# A nanobody interface on protein takeout

The starting design was a nanobody (VHH) modelled against protein takeout from Aculeata, with its CDR2 lying along a target helix.

Target sequence: MPHYEFLLALFVTNCLSVALPVSEIPSFLKICHQNDPFLNDCLMESVVSLRPYLKNGIPGLGIPACEPFRLEEIEIDQTSGPIHIHARYNNVSIYGGTNFVPKSIRFDLEENIIRLNLYIPRLEMIANYIMDGRILMLPITGNGVAHGNFTDIDVIMALQLTRYCDERTGLIHQRVEDIYVEFDIGYATVYLDNLFDGDETLSAAMNLFLNDNWNMVIEEIRPKLEETIATLIIDFTNVIFSMFPENVLLPS

Starting nanobody: EVQLVESGGGLVQPGGSLRLSCAASGFTFKKYPMSWVRQAPGKGLEWIGTIARLGVTIYNPSLKSLVTISRDNSKNTLYLQMNSLRAEDTATYYCAALSGGKNEDPSSPYDYWGQGTTVTVSS

A model of the two together, with the target as the first chain:
Amino acid sequence: MPHYEFLLALFVTNCLSVALPVSEIPSFLKICHQNDPFLNDCLMESVVSLRPYLKNGIPGLGIPACEPFRLEEIEIDQTSGPIHIHARYNNVSIYGGTNFVPKSIRFDLEENIIRLNLYIPRLEMIANYIMDGRILMLPITGNGVAHGNFTDIDVIMALQLTRYCDERTGLIHQRVEDIYVEFDIGYATVYLDNLFDGDETLSAAMNLFLNDNWNMVIEEIRPKLEETIATLIIDFTNVIFSMFPENVLLPS
Amino acid sequence: EVQLVESGGGLVQPGGSLRLSCAASGFTFKKYPMSWVRQAPGKGLEWIGTIARLGVTIYNPSLKSLVTISRDNSKNTLYLQMNSLRAEDTATYYCAALSGGKNEDPSSPYDYWGQGTTVTVSS
């Protein structure tokens, strides 16, 4: 037997002797089984039962409160098409995300893909912003507080998973390798304070323009918005998946 | 040349505070979630927390009240603030860059590791 295969066998044996932190799974979390013919229904029930705990956070998993959901910074650099802006949003608070309604959840075990369809009745966003550029031919500049309200949001996601062996424990974990995100917004309003150094006439005109044309603006920055949503979902999911092996989160 | 260089370690008295820094170079820092991990003498690796690319931070629940992780993307620097330090916090502290969900090596969640900085808590 080659010595590296022998050494690998010894390493795997030692890794498997490490105790699992299984007792850290909160009791309210519904555990679903891969061999359950009703797996997708179980996953749906698990997500629904988890939703009220997301509002205040899940200390046992290290998950912060999600109402409001807080982000430190979002940067938008749009330099092509009719919108040319550099915008930075800081101290972002997002309200209403925990009122999501899961429409479908499917785990394709063969392809190792989670498919998710969510409905969000309303999101409210508040952030500090700084922005400079133009929308169509109209200059825009501002530094203040941004408000957004978004209603009737449909989100479709597909999370491509892959497996790895944690070198510390020898246990198999899932990881999100890639994600597809698509969203649709039924209606939106936005308000930016302190546009144009506080010029009331220009500020009112620009805010009216943005609200009259919200759909065009959203569609032009859609790739960046979907990228931001994807980044958020991947990062959050992968921290959780790194904490617990697959045989704990989704046993056979 | 990818580098993660931790600094700010040293000797500190029990009850004291310490701020560690991790300077990153050779890769696009803002595109990576970043973690702090520690290893006490004779112990395995212990995950401290992870800060996502957009600033969401998730902590090891047993450490949450004692530590704060932050990042400054303009300086390519990751920080760990530790308060009310105790002897059991003596360890080598590492920063690490997680894979950002792209096609990376599936055998590990971390693309890059620092060399570590040692913190000793003793009277």

Nothing was measured: all structures and effects on binding were computed. Numbering is sequential along each chain, not by an antibody scheme.

In CDR2, Thr50, Ala52, Arg53, Leu54 and Ile58 covered the target helix from Thr231 to Val239, while Val56 met target Phe69. Framework residues Leu45, Trp47 and Pro61 also touched the target, and Pro109 of CDR3 rested on target Tyr164. Each design was made from the best one so far, called the parent sequence.

## CDR2 against the helix and neighbouring strand

The predicted consequence of L54H for complex formation was a large loss. Leu54 had packed against target Thr231 and Leu232 and shared a backbone hydrogen bond with target Glu72. With histidine, the nanobody could not be placed reliably. A polar ring may fit poorly where leucine lay, but there were no dependable contacts to confirm this.

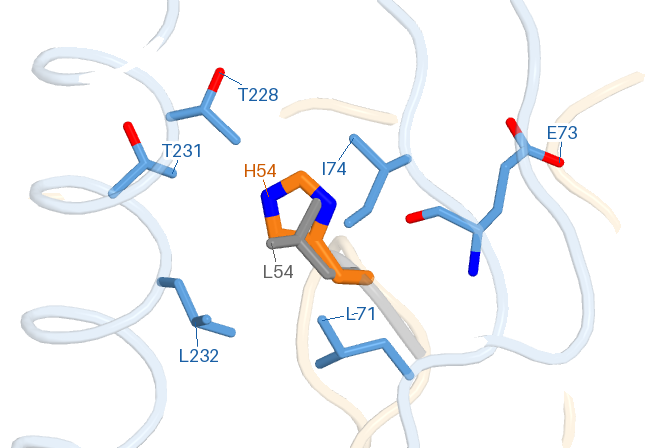
L54H near target Leu71, Thr231 and Leu232, with the old side chain gray, the new one orange and target residues blue. Only one of the repeated predictions is pictured each time, with dashes for its possible hydrogen bonds; some don't hold up in repeat predictions, and the text doesn't count them.

The A52L substitution left predicted affinity about the same and was not kept. Alanine touched only target Asp235, whereas leucine also reached Phe236. Meanwhile the binder's Leu45 and Trp47 lost contact with target Arg168 and Val239, respectively, which may have offset the added packing.

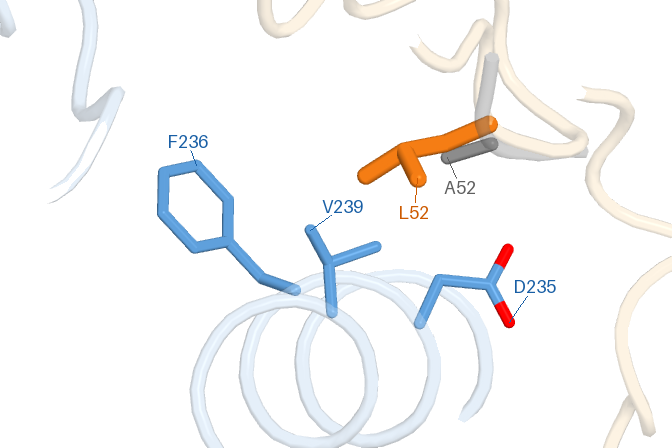
A52L beside target Asp235, Phe236 and Val239.

Between the parent sequence and the I58M design, the better predicted binder was the variant, which became the new parent. Methionine kept isoleucine's contacts with target Gly62, Phe236 and Val239 and added Ile240, suggesting that a longer, flexible chain filled this hydrophobic patch better. In CDR3, Ser107 also gained a backbone hydrogen bond with target Glu167.

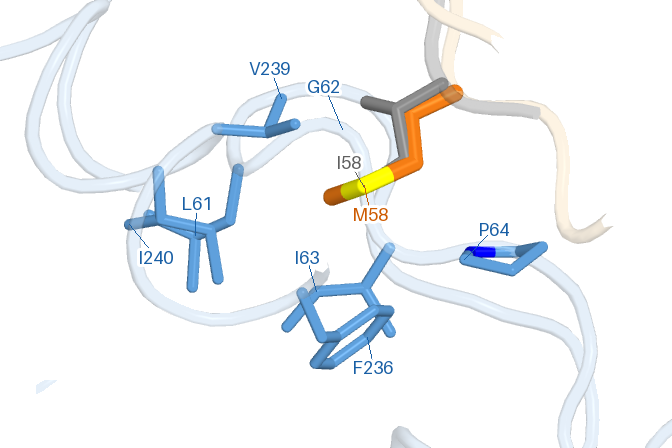
I58M among target Gly62, Phe236, Val239 and Ile240.

When the binder took on A52L again, now alongside Met58, its modelled engagement was greatly enhanced, and the substitution was carried forward. Leucine once more added target Phe236 to the Asp235 contact. This time the framework lost no contacts, while binder Leu54 gained target Leu71 and binder Leu98 gained target Val239. The value of Leu52 thus depended on position 58, perhaps because leucine and methionine fitted together around Phe236.

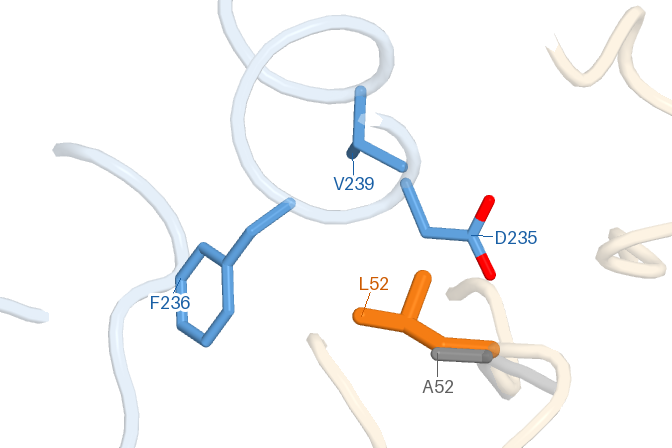
A52L with target Asp235, Phe236 and Val239.

Combining L54E with P106T in CDR3 meant a large predicted loss in complex formation. Glu54 made backbone hydrogen bonds with target Glu72 and Glu73 and still touched Leu232, but it gave up Leu71 and brought a negative charge near Asp235. Binder Arg53 lost its packing and backbone hydrogen bond to that aspartate. Position 106 only grazed the target as either residue, so repulsion at 54 seemed the likelier cause, although neither substitution was tested alone.

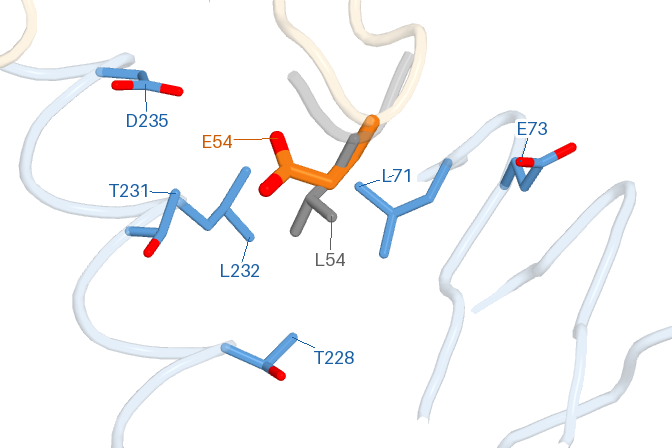
L54E near target Leu71, Glu73, Leu232 and Asp235.

The V56P substitution made little difference to predicted affinity, and valine stayed. Proline retained the contacts with target Phe69 and Phe236 and picked up Leu71, which binder Leu54 lost. One nonpolar contact appeared to have been traded for another.

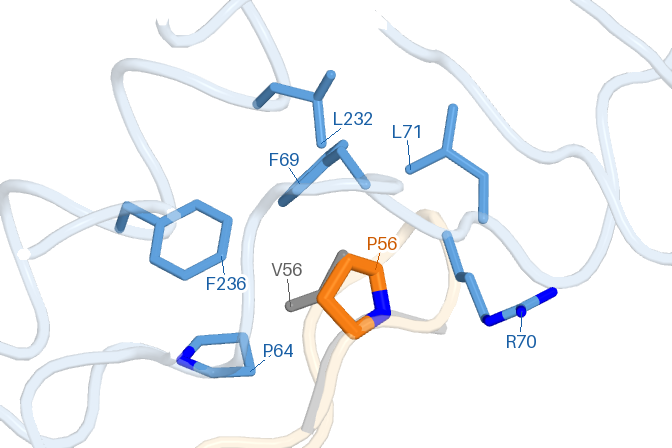
V56P against target Phe69, Leu71 and Phe236.

Compared with the R53S design, the parent sequence was predicted to bind better. Arg53 packed on target Thr231 and Asp235, holding the latter through both a salt bridge and a backbone hydrogen bond. Serine offered only a hydrogen bond to Asp235, and binder Leu54 came away from target Leu232. A short, neutral side chain apparently could not replace arginine's charge and reach.

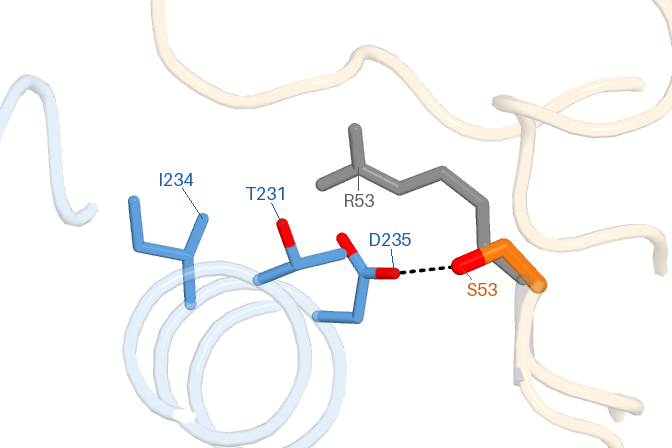
R53S beside target Thr231, Ile234 and Asp235.

With M58Y, the binder's engagement was expected to be severely impaired. Methionine had nestled among target Gly62, Phe236, Val239 and Ile240, whereas the tyrosine design gave no trustworthy arrangement of the complex. A site that accepted isoleucine and methionine may have been too tight for a rigid ring with a polar tip.

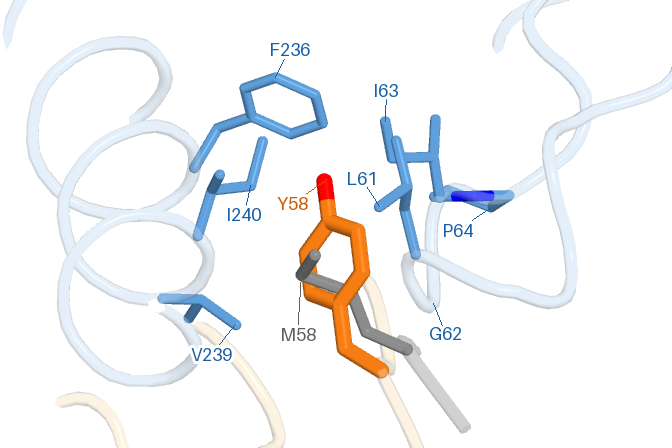
M58Y among target Gly62, Phe236, Val239 and Ile240.

## CDR3 and the target surface around Arg175

For T57I in CDR2 together with N103Q in CDR3, the computed result was a gain in complex formation, and both entered the parent sequence. Position 57 only brushed target Pro64 before and after. Gln103, one methylene longer than asparagine, kept target Arg175 and also reached Tyr164. Backbone hydrogen bonds to Arg175 appeared from binder Ser99 and Gly101, while one from Ser108 disappeared. The contact changes centred on CDR3, but the gain could be assigned only to the pair.

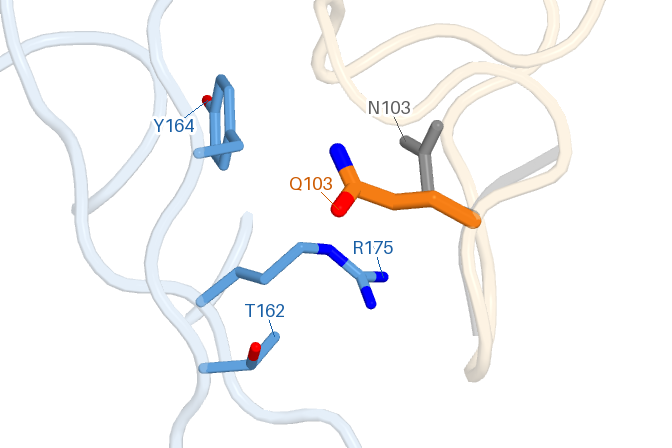
N103Q beside target Tyr164 and Arg175.

Together, R53P and P109R sharply compromised predicted affinity. Pro53 still touched target Asp235, but without the salt bridge, the backbone hydrogen bond or the Thr231 contact. Arg109 kept target Ser242 and lost Tyr164, on which proline had rested. Binder Trp47, Leu54 and Gly101 each lost a contact too. With both loops disturbed, the damage could not be apportioned.

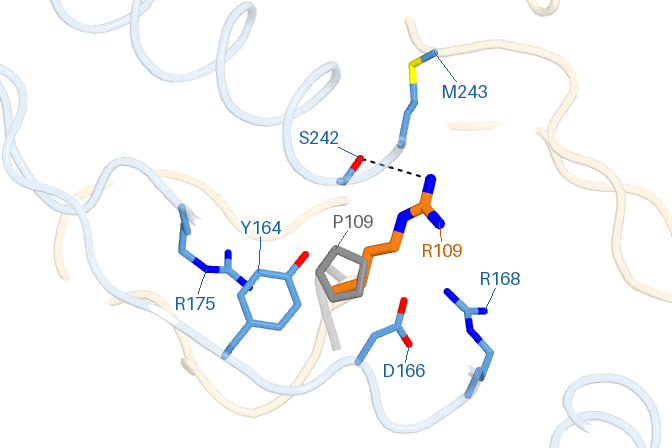
P109R near target Tyr164, Arg175 and Ser242.

Of the parent sequence and the S99Q design, the stronger modelled binder was the parent. Glutamine packed on target Arg175 and hydrogen-bonded to it, replacing serine's backbone hydrogen bond, while binder Trp47 lost target Val239. Those losses may have outweighed both the new packing and the separation of binder Asp105 from the like-charged target Glu167.

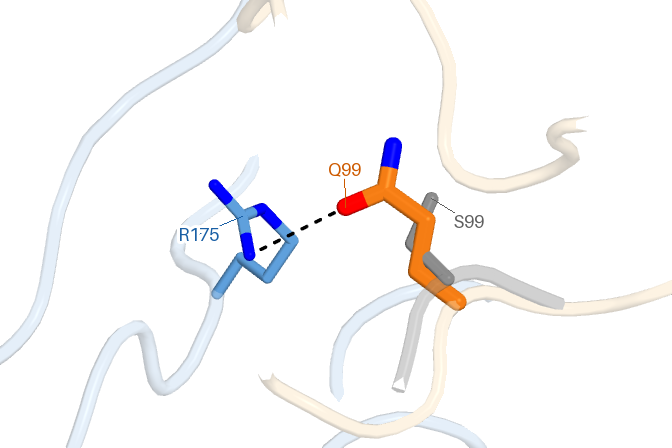
S99Q next to target Arg175.

On taking S107A, the binder was expected to engage about as well as before, and the parent was retained. Alanine lost serine's side-chain hydrogen bond to target Glu167 but preserved the backbone pairing and packing, and binder Trp113 gained target Arg168. The hydroxyl seemed dispensable, unless the new contact compensated for it.

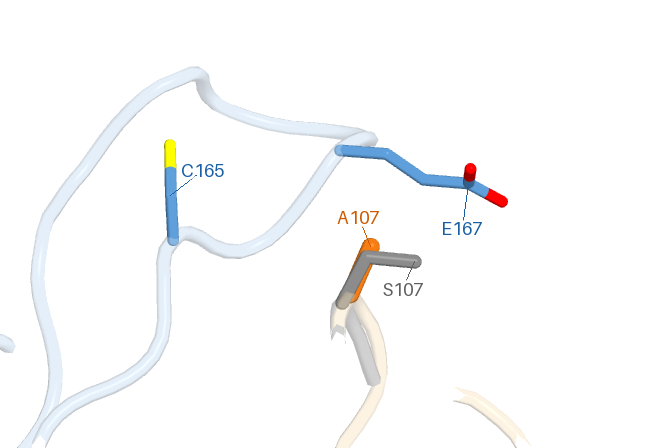
S107A beside target Cys165 and Glu167.

## The loops around target Asp235 and Glu72

P33R in CDR1 and L52H in CDR2 jointly brought a large loss in predicted complex formation. Pro33 and Leu52 had both packed on target Asp235, with the leucine also on Phe236. Although arginine can pair with aspartate, no reliable binding orientation emerged. Crowding or lost hydrophobic packing was plausible, but neither substitution could be singled out.

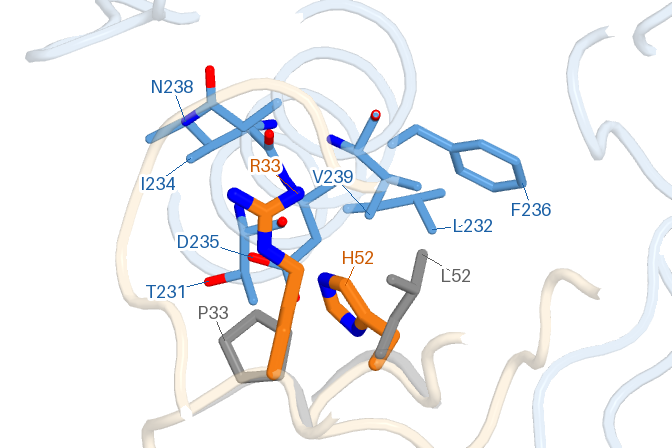
P33R and L52H laid onto the parent's pose, near target Asp235, Phe236 and Val239.

The R53K and S99N substitutions together greatly reduced modelled affinity. Lysine kept target Thr231 and the salt bridge to Asp235, but lost arginine's packing and backbone hydrogen bond to that aspartate. In CDR3, Asn99 scarcely reached target Arg175, and the backbone hydrogen bonds to it from binder positions 99 and 101 were gone. Two polar anchors appeared to have loosened at once.

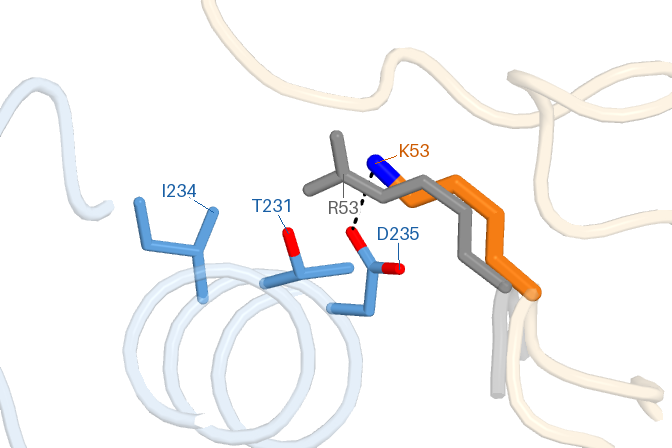
R53K near target Thr231, Ile234 and Asp235.

Set against the R53Y design, the parent sequence was by far the better predicted binder. Tyrosine lay on target Thr228 and Thr231 and made none of arginine's contacts with Asp235. The nanobody shifted, and its Leu45, Trp47 and Leu54 lost target Arg168, Val239 and Leu232, respectively. This suggested that Arg53 helped position the whole binding face.

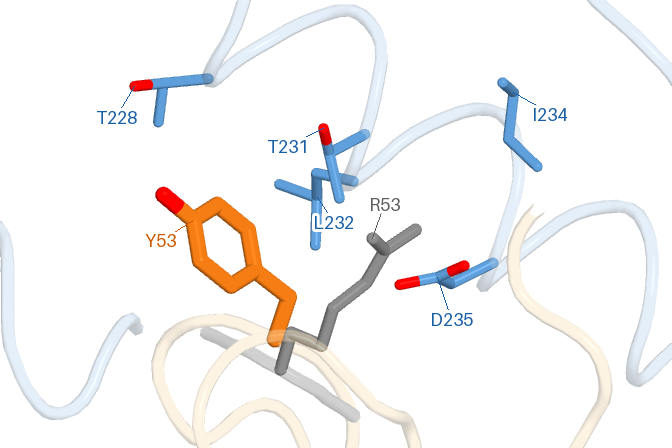
R53Y near target Thr228, Thr231 and Asp235.

When the binder carried R53K alone, its predicted engagement was impaired. The salt bridge to target Asp235 again survived without the packing or backbone hydrogen bond, and binder Leu54 lost target Leu232. Positive charge was apparently not enough without arginine's longer reach and flat guanidinium group. The drop was smaller than with S99N included, implying that Asn99 had added harm in that pair.

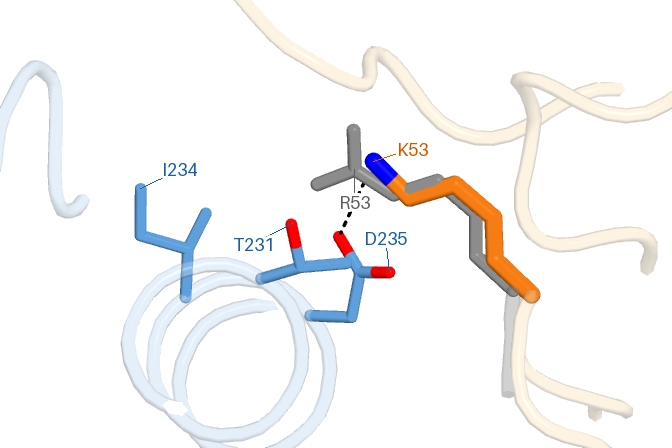
R53K with target Thr231, Ile234 and Asp235.

G55H made no appreciable difference to computed complex formation and was not adopted. Glycine had only skimmed target Glu72, whereas histidine packed against it and formed a hydrogen bond. However, binder Leu54 lost its backbone hydrogen bond to the same residue, so the changes may have cancelled.

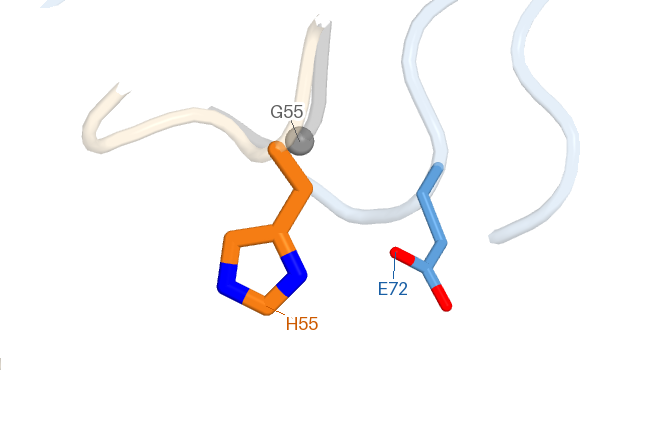
G55H beside target Glu72.

## The whole interface

The best design carried A52L, T57I, I58M and N103Q. It was predicted to bind far better than the start, with a confidently modelled interface.

Final nanobody: EVQLVESGGGLVQPGGSLRLSCAASGFTFKKYPMSWVRQAPGKGLEWIGTILRLGVIMYNPSLKSLVTISRDNSKNTLYLQMNSLRAEDTATYYCAALSGGKQEDPSSPYDYWGQGTTVTVSS

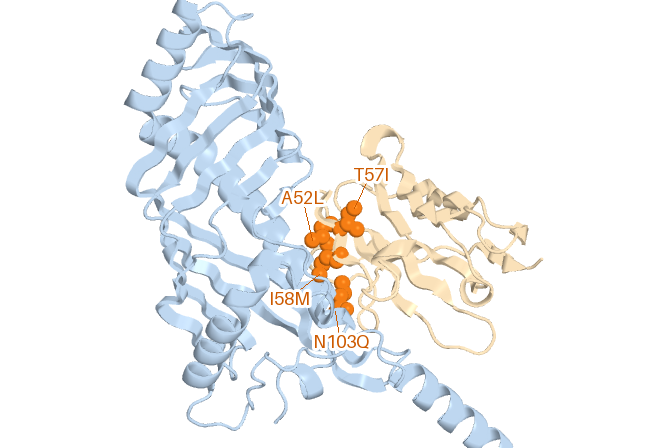
The final complex, with the target pale blue, the binder pale orange and side chains that differ from the start as orange spheres.

The predictions favored aliphatic CDR2 side chains on the target's hydrophobic surface: Leu52 together with Met58 around target Phe236, and Leu54 against target Leu71 and Leu232. Beside these, Arg53 on target Asp235 outperformed every replacement tried, including lysine. In CDR3, they favored a small serine at 99 with a backbone hydrogen bond to target Arg175, and Gln103 against target Tyr164 and Arg175, though this was tested only with Ile57.

Binder positions 55, 56 and 107 each tolerated a substitution without benefit. The predictions argued against histidine at 54, tyrosine at 58, larger amides at 99 and any replacement that weakened the hold of position 53 on target Asp235. On the less certain evidence of paired substitutions, they also discouraged an acid at 54, histidine at 52 and arginine at 33 or 109.